# Nanobody mutations at the surface of a plasmid stabilization protein

The target was a bacterial plasmid stabilization protein, and the binder was a nanobody (VHH). The site combined the target's strands, a short loop and the neighbouring helices.

Target sequence: MGAYEVGFGSAAVEKNFAKELSRLDRCALLRIKEAIASLGDEPRPKGKKMKALRPPIRVFAFLAQYRIRVGDYRILYDVDDEHRRVVLLALRRRSEKTYR

Starting nanobody: QLQLVESGGGLVQAGGSLRLSCTASGRISNMGWFRQGPGKEREFVASIRGFDGSTYYADSVKGRFTISRDNAKNTLYLQMNSLKSEDTAVYYCAKDQFPSLSVEMDPGSDDLVWGKGTRVTVSS

Backbone model:
């Protein structure tokens, strides 16, 4: 009853997100799929993997208010509580680690 | 365990209409209909996305079939009009256990939960 629908706000965002998914190996893809499904059950998970972005990050014409970490990747998203939707915006790889 | 139960199949004359239902034991989201004709592989018929309600149809059924859902009843529907002998098949509903980002559902996906099927026979 309280679950959120997960998806995209525009065709352009969906197309770009799908392109990034197609670049993942099988293991990473499964972990990303599980994380996406979990957002539908709890869009603002507790813990250190989730952050509210300040300032929000621009993705096309949208602003990502949140991100979660999944291994070497981050999922940028917004939450529409009025319509009970999780709006996926971007899948990005973490920057190369800084040495000393 | 999510369970899907189809109903509404039967014998119908060519040109006729039939409405299939699929009742889920839990919340529905990304849902679809597939069919398997005699001696054929299971093929995609139609899908509906949970996020925005957008629908997609196989070319062979466009304009004749309409997918819809009633979230309050956890029920998926397939309205089949202008039925042809080629539409004779066992019809299956399916739910994507994880959010699907694909326009067309892949019958080979490990993420799908299947119903038991309901038989539709179209006679001349």
């Amino acid at each position: 009853m309280g679950a959120y629908e997960v998806g995209f706000g525009s065709a352009a965002v969906e197309k770009n997100f799908a392109k990034e998914l197609s670049r993942l190996d099988r293991c990473a893809l499964l972990r990303i799929k599980e994380a996406i499904a979990s957002l539908g059950d709890e869009p603002r998970p507790k813990g250190k993997k989730m952050k509210a972005l300040r300032p929000p990050i621009r993705v096309f014409a949208f602003l990502a208010q949140y991100r979660i970490r999944v291994g070497d990747y981050r999922i940028l998203y917004d939450v529409d509580d009025e319509h009970r939707r999780v709006v996926l915006l971007a899948l990005r790889r973490r920057s190369e680690k800084t040495y000393r | 365990q999510l369970q899907l139960v189809e109903s509404g199949g039967g014998l119908v004359q060519a040109g006729g209409s039939l409405r299939l239902s699929c009742t889920a034991s839990g919340r529905i989201s990304n849902m679809g209909w597939f069919r398997q004709g005699p001696g054929k592989e299971r093929e995609f018929v139609a899908s509906i996305r949970g996020f925005d309600g957008s629908t997609y149809y196989a070319d062979s059924v466009k304009g004749r079939f309409t997918i819809s859902r009633d979230n309050a009843k956890n029920t998926l529907y397939l309205q089949m009009n202008s039925l042809k002998s080629e539409d004779t098949a066992v019809y299956y509903c399916a739910k994507d256990q994880f959010p699907s980002l694909s326009v067309e559902m892949d019958p080979g996906s490990d993420d799908l939960v299947w119903g038991k099927g309901t038989r539709v026979t179209v006679s001349s």

On the target, the site took in strand residues Glu5 to Gly7 and Arg85 to Leu88, the loop from Phe8 to Ser10, and helix residues including Glu14, Leu21, Lys33 and Ile36. Numbering ran sequentially along each chain, without an antibody scheme. All structures and binding effects here were model predictions, and experiments might show otherwise. Each design was built from, and compared with, the best one so far, called the parent sequence.

## CDR2 and CDR3 along the strands and loop

Leu101Tyr, in the binder's CDR3 loop, came out about level in the prediction and was not kept. Leucine had rested on target Phe8, whereas tyrosine lay along Phe8 to Ala11 and Glu14, with a backbone hydrogen bond to Glu14. The broader contact brought no evident advantage.

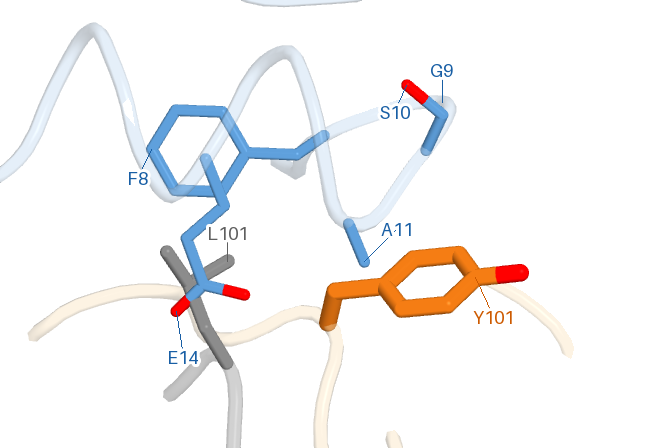
Leu101Tyr beside target Phe8 to Ala11 and Glu14, with the old side chain gray, the new one orange and target residues blue. These views use one predicted model apiece and draw its polar contacts as dashes; the text counts only contacts that most of the models share.

Arg49Lys + Phe51Arg + Asp110Glu was predicted to weaken binding. Of these binder residues, only Phe51, in CDR2, had made steady contact, lying against target Glu5 to Phe8 and Arg85, with a backbone hydrogen bond to Arg85. The mutant could not be placed reliably. A positive charge beside Arg85 was a plausible cause, though the mutations were not separated here.

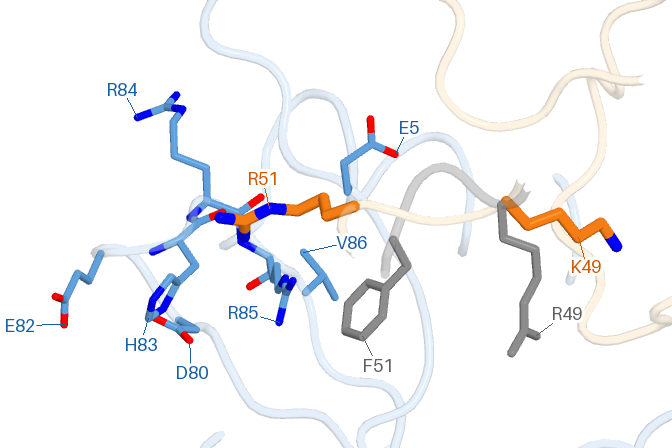
Phe51Arg and Arg49Lys near target Glu5, Asp80 and Glu82 to Val86.

Asp110Glu alone left predicted binding essentially unchanged and was set aside. The CDR3 aspartate had no stable partner, while the longer glutamate reached target Arg26 in a salt bridge. Such pairs often gain little when water competes for both charges.

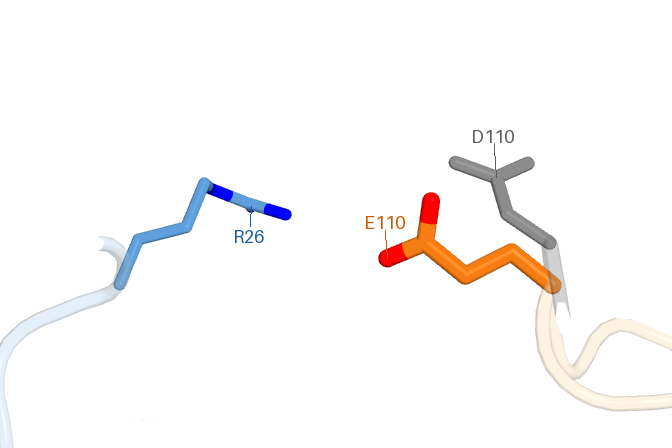
Asp110Glu with target Arg26.

Pro99Leu, also in CDR3, finished about even with the parent sequence, which was retained. Proline had sat against target Val6 and Ile36; leucine only grazed Phe8, Leu21, Lys33, Ile36 and Leu88. The binder shifted and its Leu101 left target Phe8, so the larger side chain seemed to trade close contacts for loose ones.

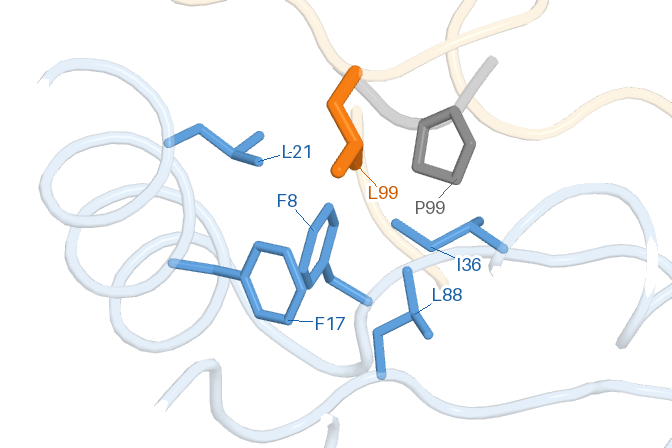
Pro99Leu among target Phe8, Phe17, Leu21, Ile36 and Leu88.

Gly50Asp + Phe51Ile + Asp110Leu came out behind in the prediction. Binder Gly50 had lightly touched target Glu5, next to the broad contact made by Phe51, and the new design had no dependable bound structure. An acid near Glu5 or the missing aromatic ring could each have contributed.

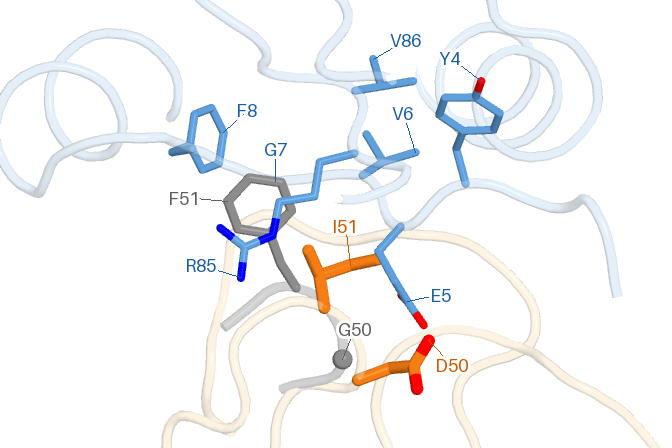
Phe51Ile and Gly50Asp with target Tyr4 to Phe8, Arg85 and Val86.

On its own, Phe51Asn weakened predicted binding. No convincing pose emerged, suggesting that a small polar amide could not replace the ring spanning the target's strands at Val6, Gly7 and Arg85.

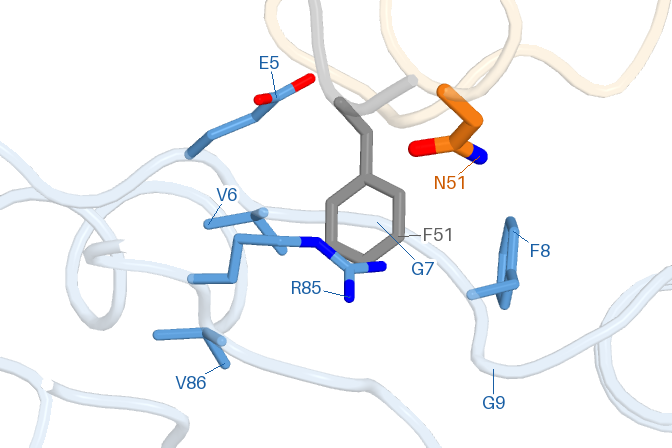
Phe51Asn beside target Glu5 to Gly9, Arg85 and Val86.

Pro99Lys fell behind the parent sequence in the prediction. Proline's contacts with target Val6 and Ile36 gave way to an uncertain placement. Since leucine had been tolerated, a charge in this nonpolar patch was a likelier problem than the loss of proline's rigidity.

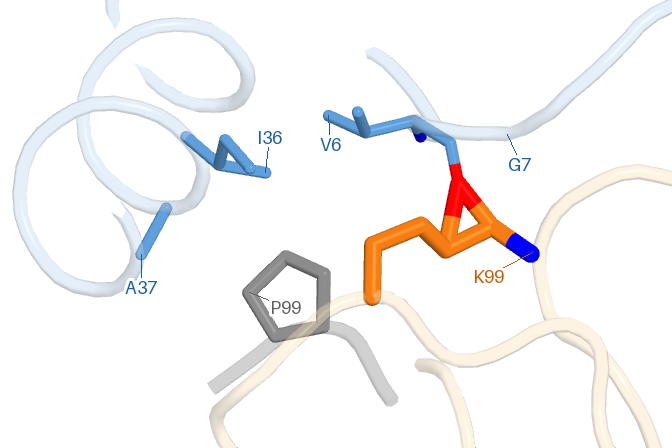
Pro99Lys near target Val6, Gly7, Ile36 and Ala37.

## CDR1 and Phe98 at the helical face

Ser29Tyr, in CDR1, was predicted to strengthen binding and entered the parent sequence. Serine's hydrogen bond to target Glu5 was replaced by light tyrosine contacts with Val6, Ile36 and Ala37. These alone hardly explained the gain. However, binder Arg27 and Phe98 had different contacts in the new model, so the ring may have helped reseat the nanobody.

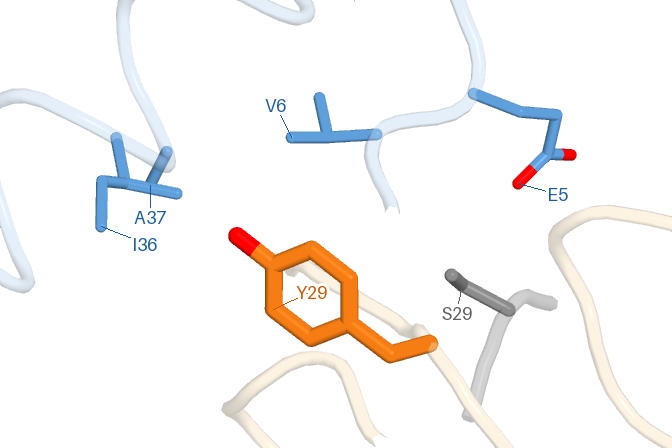
Ser29Tyr with target Glu5, Val6, Ile36 and Ala37.

Phe98Val, in CDR3, came out far behind in the prediction. The phenylalanine, initially against only target Lys33, had by now settled among Phe8, Leu21, Lys33 and Ile36. Valine yielded no reliable complex, probably because it was too short to fill this largely hydrophobic space.

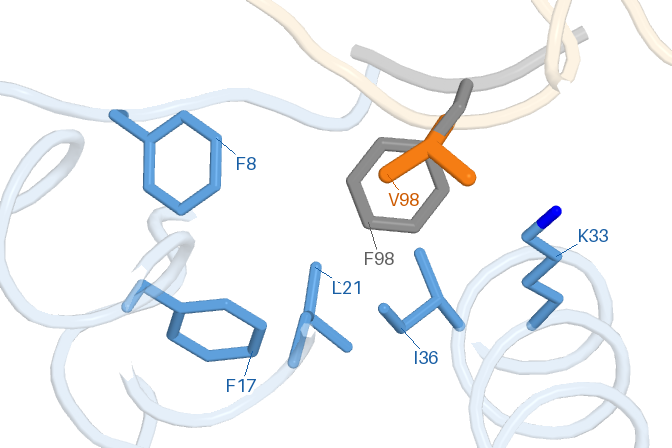
Phe98Val among target Phe8, Phe17, Leu21, Lys33 and Ile36.

Arg27Tyr was predicted to weaken binding greatly. This CDR1 arginine had hydrogen-bonded to the backbone of target Ala37, rested on Gly40 and formed a salt bridge with Asp41. Tyrosine offered bulk without the charge, and the binder's position became uncertain.

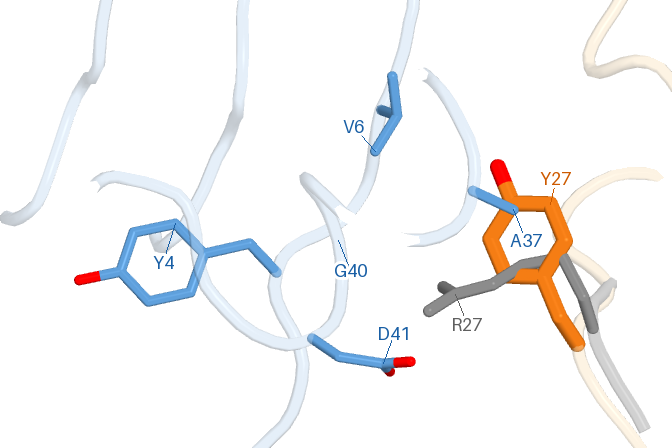
Arg27Tyr near target Tyr4, Val6, Ala37, Gly40 and Asp41.

With Arg27Ser, the prediction put the design far behind. No trustworthy pose replaced the arginine's contacts. As both a large and a small neutral residue had fared badly, the position appeared to depend on arginine's combination of reach, charge and hydrogen bonding.

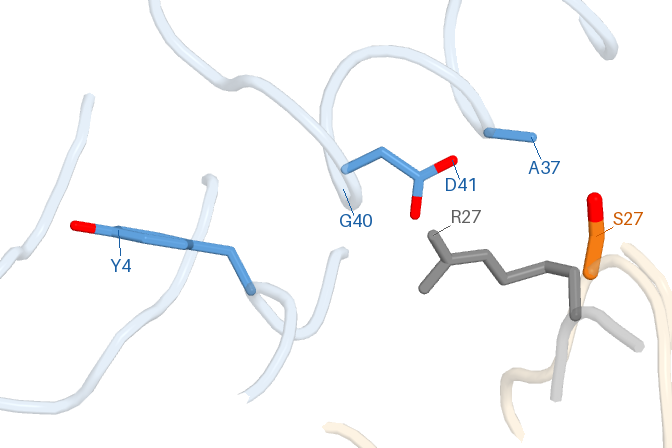
Arg27Ser near target Tyr4, Ala37, Gly40 and Asp41.

## Binder positions 51 and 101 around target Phe8

Phe51Asn, now in the Tyr29 background, sharply weakened predicted binding. The ring had covered target Glu5 to Gly7 and Arg85, and asparagine again left the complex unresolved. Asparagine could in principle make the same backbone hydrogen bond to Arg85, which pointed to side-chain packing as the missing element.

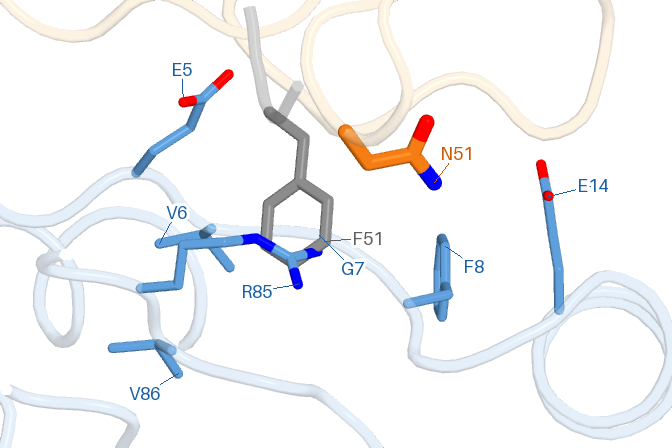
Phe51Asn with target Glu5 to Phe8, Glu14, Arg85 and Val86.

Leu101Tyr, in the same background, came out ahead in the prediction and was carried forward. Leucine had contacted target Phe8, Ser10 and Glu14. Tyrosine kept these and the backbone hydrogen bond to Glu14 while adding Gly9 and Ala11, and binder Pro99 gained contact with target Leu88. A flat ring plausibly suited this run of small residues. The mutation had been neutral earlier, so its value apparently depended on Tyr29.

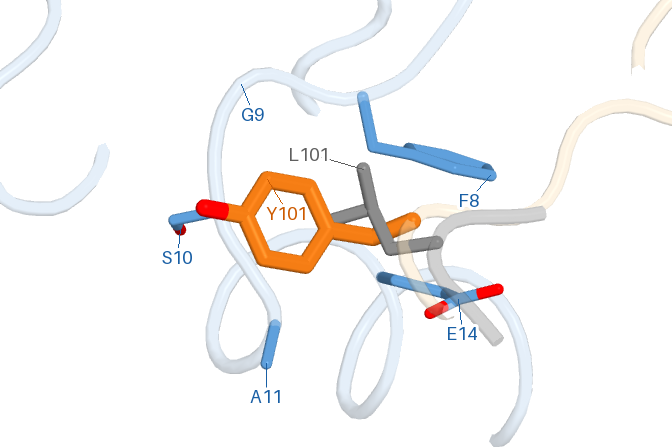
Leu101Tyr along target Phe8 to Ala11 and Glu14.

Phe51Asn, with both tyrosines present, landed far behind in the prediction. Phenylalanine had spanned target Glu5 to Phe8, Arg85 and Val87, whereas the mutant had no credible placement. The added packing at binder position 101 evidently could not make up for that loss.

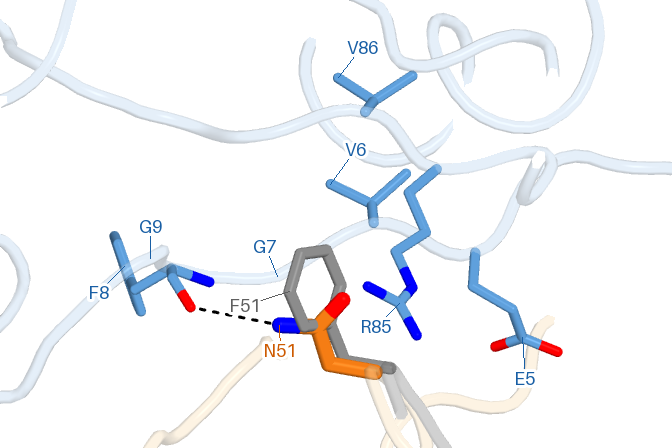
Phe51Asn next to target Glu5 to Gly9, Arg85 and Val86.

## The interface rim and CDR3 near target Glu14

Ile28Lys + Ser54Asp + Asp96Asn, one mutation in each CDR, strengthened predicted binding and became the parent sequence. None of these positions touched the target steadily before or after. Elsewhere, the binder's framework Asn71 gained a hydrogen bond to target Glu5, and binder Asp111 lost its salt bridge with target Lys33. The contacts did not clearly explain the result, and no single mutation could be credited.

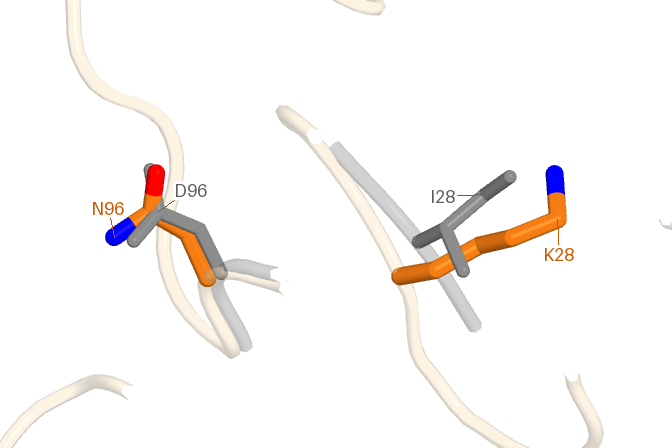
Ile28Lys and Asp96Asn, with no target residue close enough to be drawn.

Lys28Leu + Ser100Gly + Val103Gly came out behind in the prediction. Binder Ser100 had hydrogen-bonded to target Glu14, whereas glycine merely brushed Phe8 and Glu14. Leu28 made a faint new contact with target Glu5, and position 103 remained unengaged. Binder Asn71 lost its bond to Glu5, and Arg27 exchanged contact with target Ala37 for a hydrogen bond to the Tyr4 backbone. Lost polar contacts or a floppier CDR3 might have been responsible.

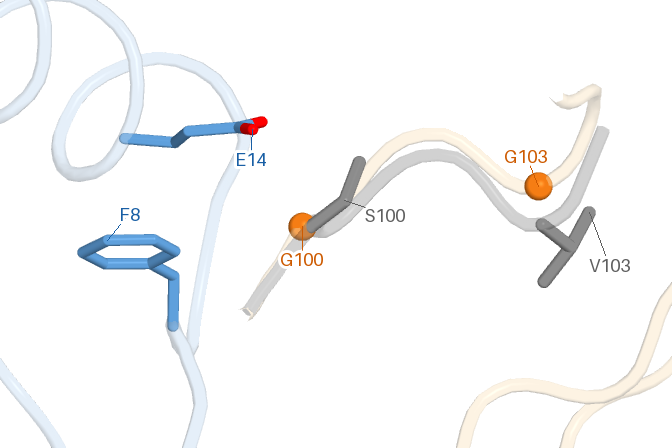
Ser100Gly and Val103Gly with target Phe8 and Glu14.

Tyr29Ser + Asp54Ser + Tyr101Leu was predicted to weaken binding by a large margin. Binder position 29 withdrew from target Val6, Ile36 and Ala37 to skim Glu5, position 101 lost Gly9 and Ala11, and position 54 still had no steady partner. Target Glu5 lost its salt bridge with binder Arg69 and its hydrogen bond with Asn71, meeting Lys28 and Phe51 instead, while Phe51 left target Val6. Together, the reversions seemed to disturb the fit along the strand.

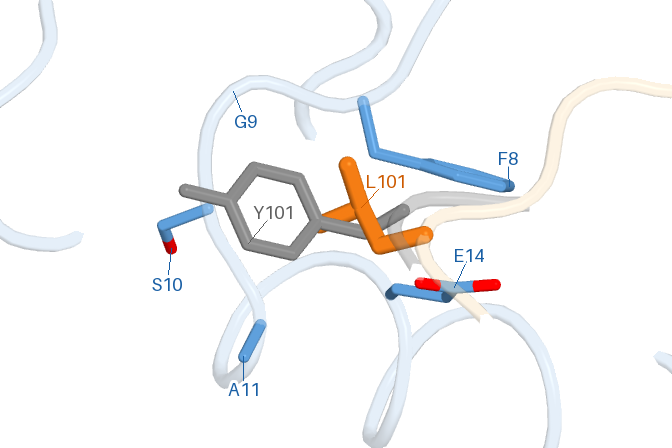
Tyr101Leu beside target Phe8 to Ala11 and Glu14.

Tyr101Leu alone came out behind in the prediction. Leucine kept target Phe8, Ser10 and the backbone hydrogen bond to Glu14, but lost Gly9 and Ala11, and binder Pro99 left target Gly7. Renewed contacts of binder Phe51 with Glu5 and binder Asp111 with Lys33 did not compensate. The setback was smaller than with the triple reversion, suggesting that Tyr29, Asp54 or both also mattered.

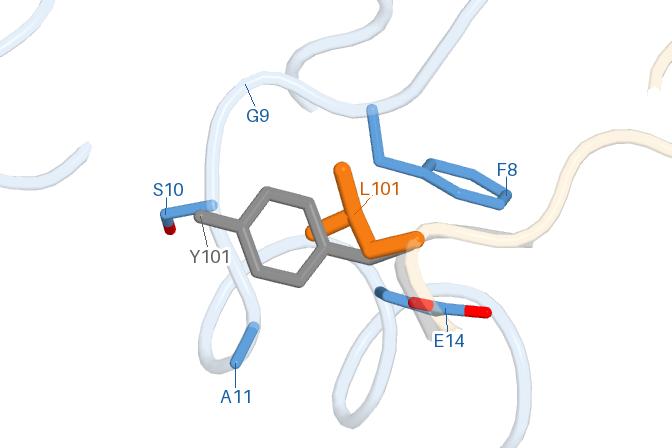
Tyr101Leu with target Phe8, Gly9, Ser10, Ala11 and Glu14.

Ser102Asn made no appreciable difference to predicted binding and was not adopted. Both side chains only grazed target Glu14, consistent with a peripheral position.

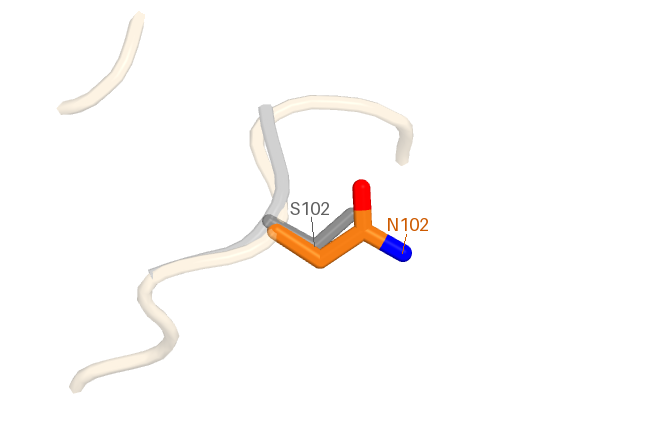
Ser102Asn, with no target residue near enough to be drawn.

## The whole interface

The best design carried Ile28Lys + Ser29Tyr + Ser54Asp + Asp96Asn + Leu101Tyr. It came out far ahead of the starting nanobody in the prediction, with a confidently modelled interface.

Final nanobody: QLQLVESGGGLVQAGGSLRLSCTASGRKYNMGWFRQGPGKEREFVASIRGFDGDTYYADSVKGRFTISRDNAKNTLYLQMNSLKSEDTAVYYCAKNQFPSYSVEMDPGSDDLVWGKGTRVTVSS

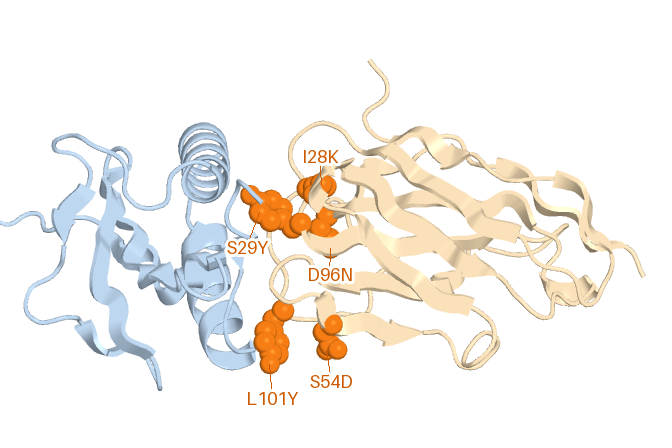
The whole final complex, with the target pale blue, the binder pale orange and side chains that differ from the start as orange spheres.

The predictions favored a binder with an aromatic, nonpolar centre: Phe51 across the target's strands, Phe98 among target Phe8, Leu21, Lys33 and Ile36, and proline at position 99, where leucine was also tolerated. They preferred tyrosine at binder position 29 and, with it present, another at 101 along target Phe8 to Ala11.

Around that centre, the favored design made polar contacts. Binder Arg27 paired with a target acid, Asp41 earlier and Glu34 in the final model. Binder Arg69 and Asn71 engaged target Glu5, and Ser100 bonded to target Glu14, though none of these three was tested alone. The predictions argued against shrinking the rings at binder positions 51 and 98, placing lysine at 99 or removing the charge at 27, and an extra salt bridge from position 110 earned no clear benefit.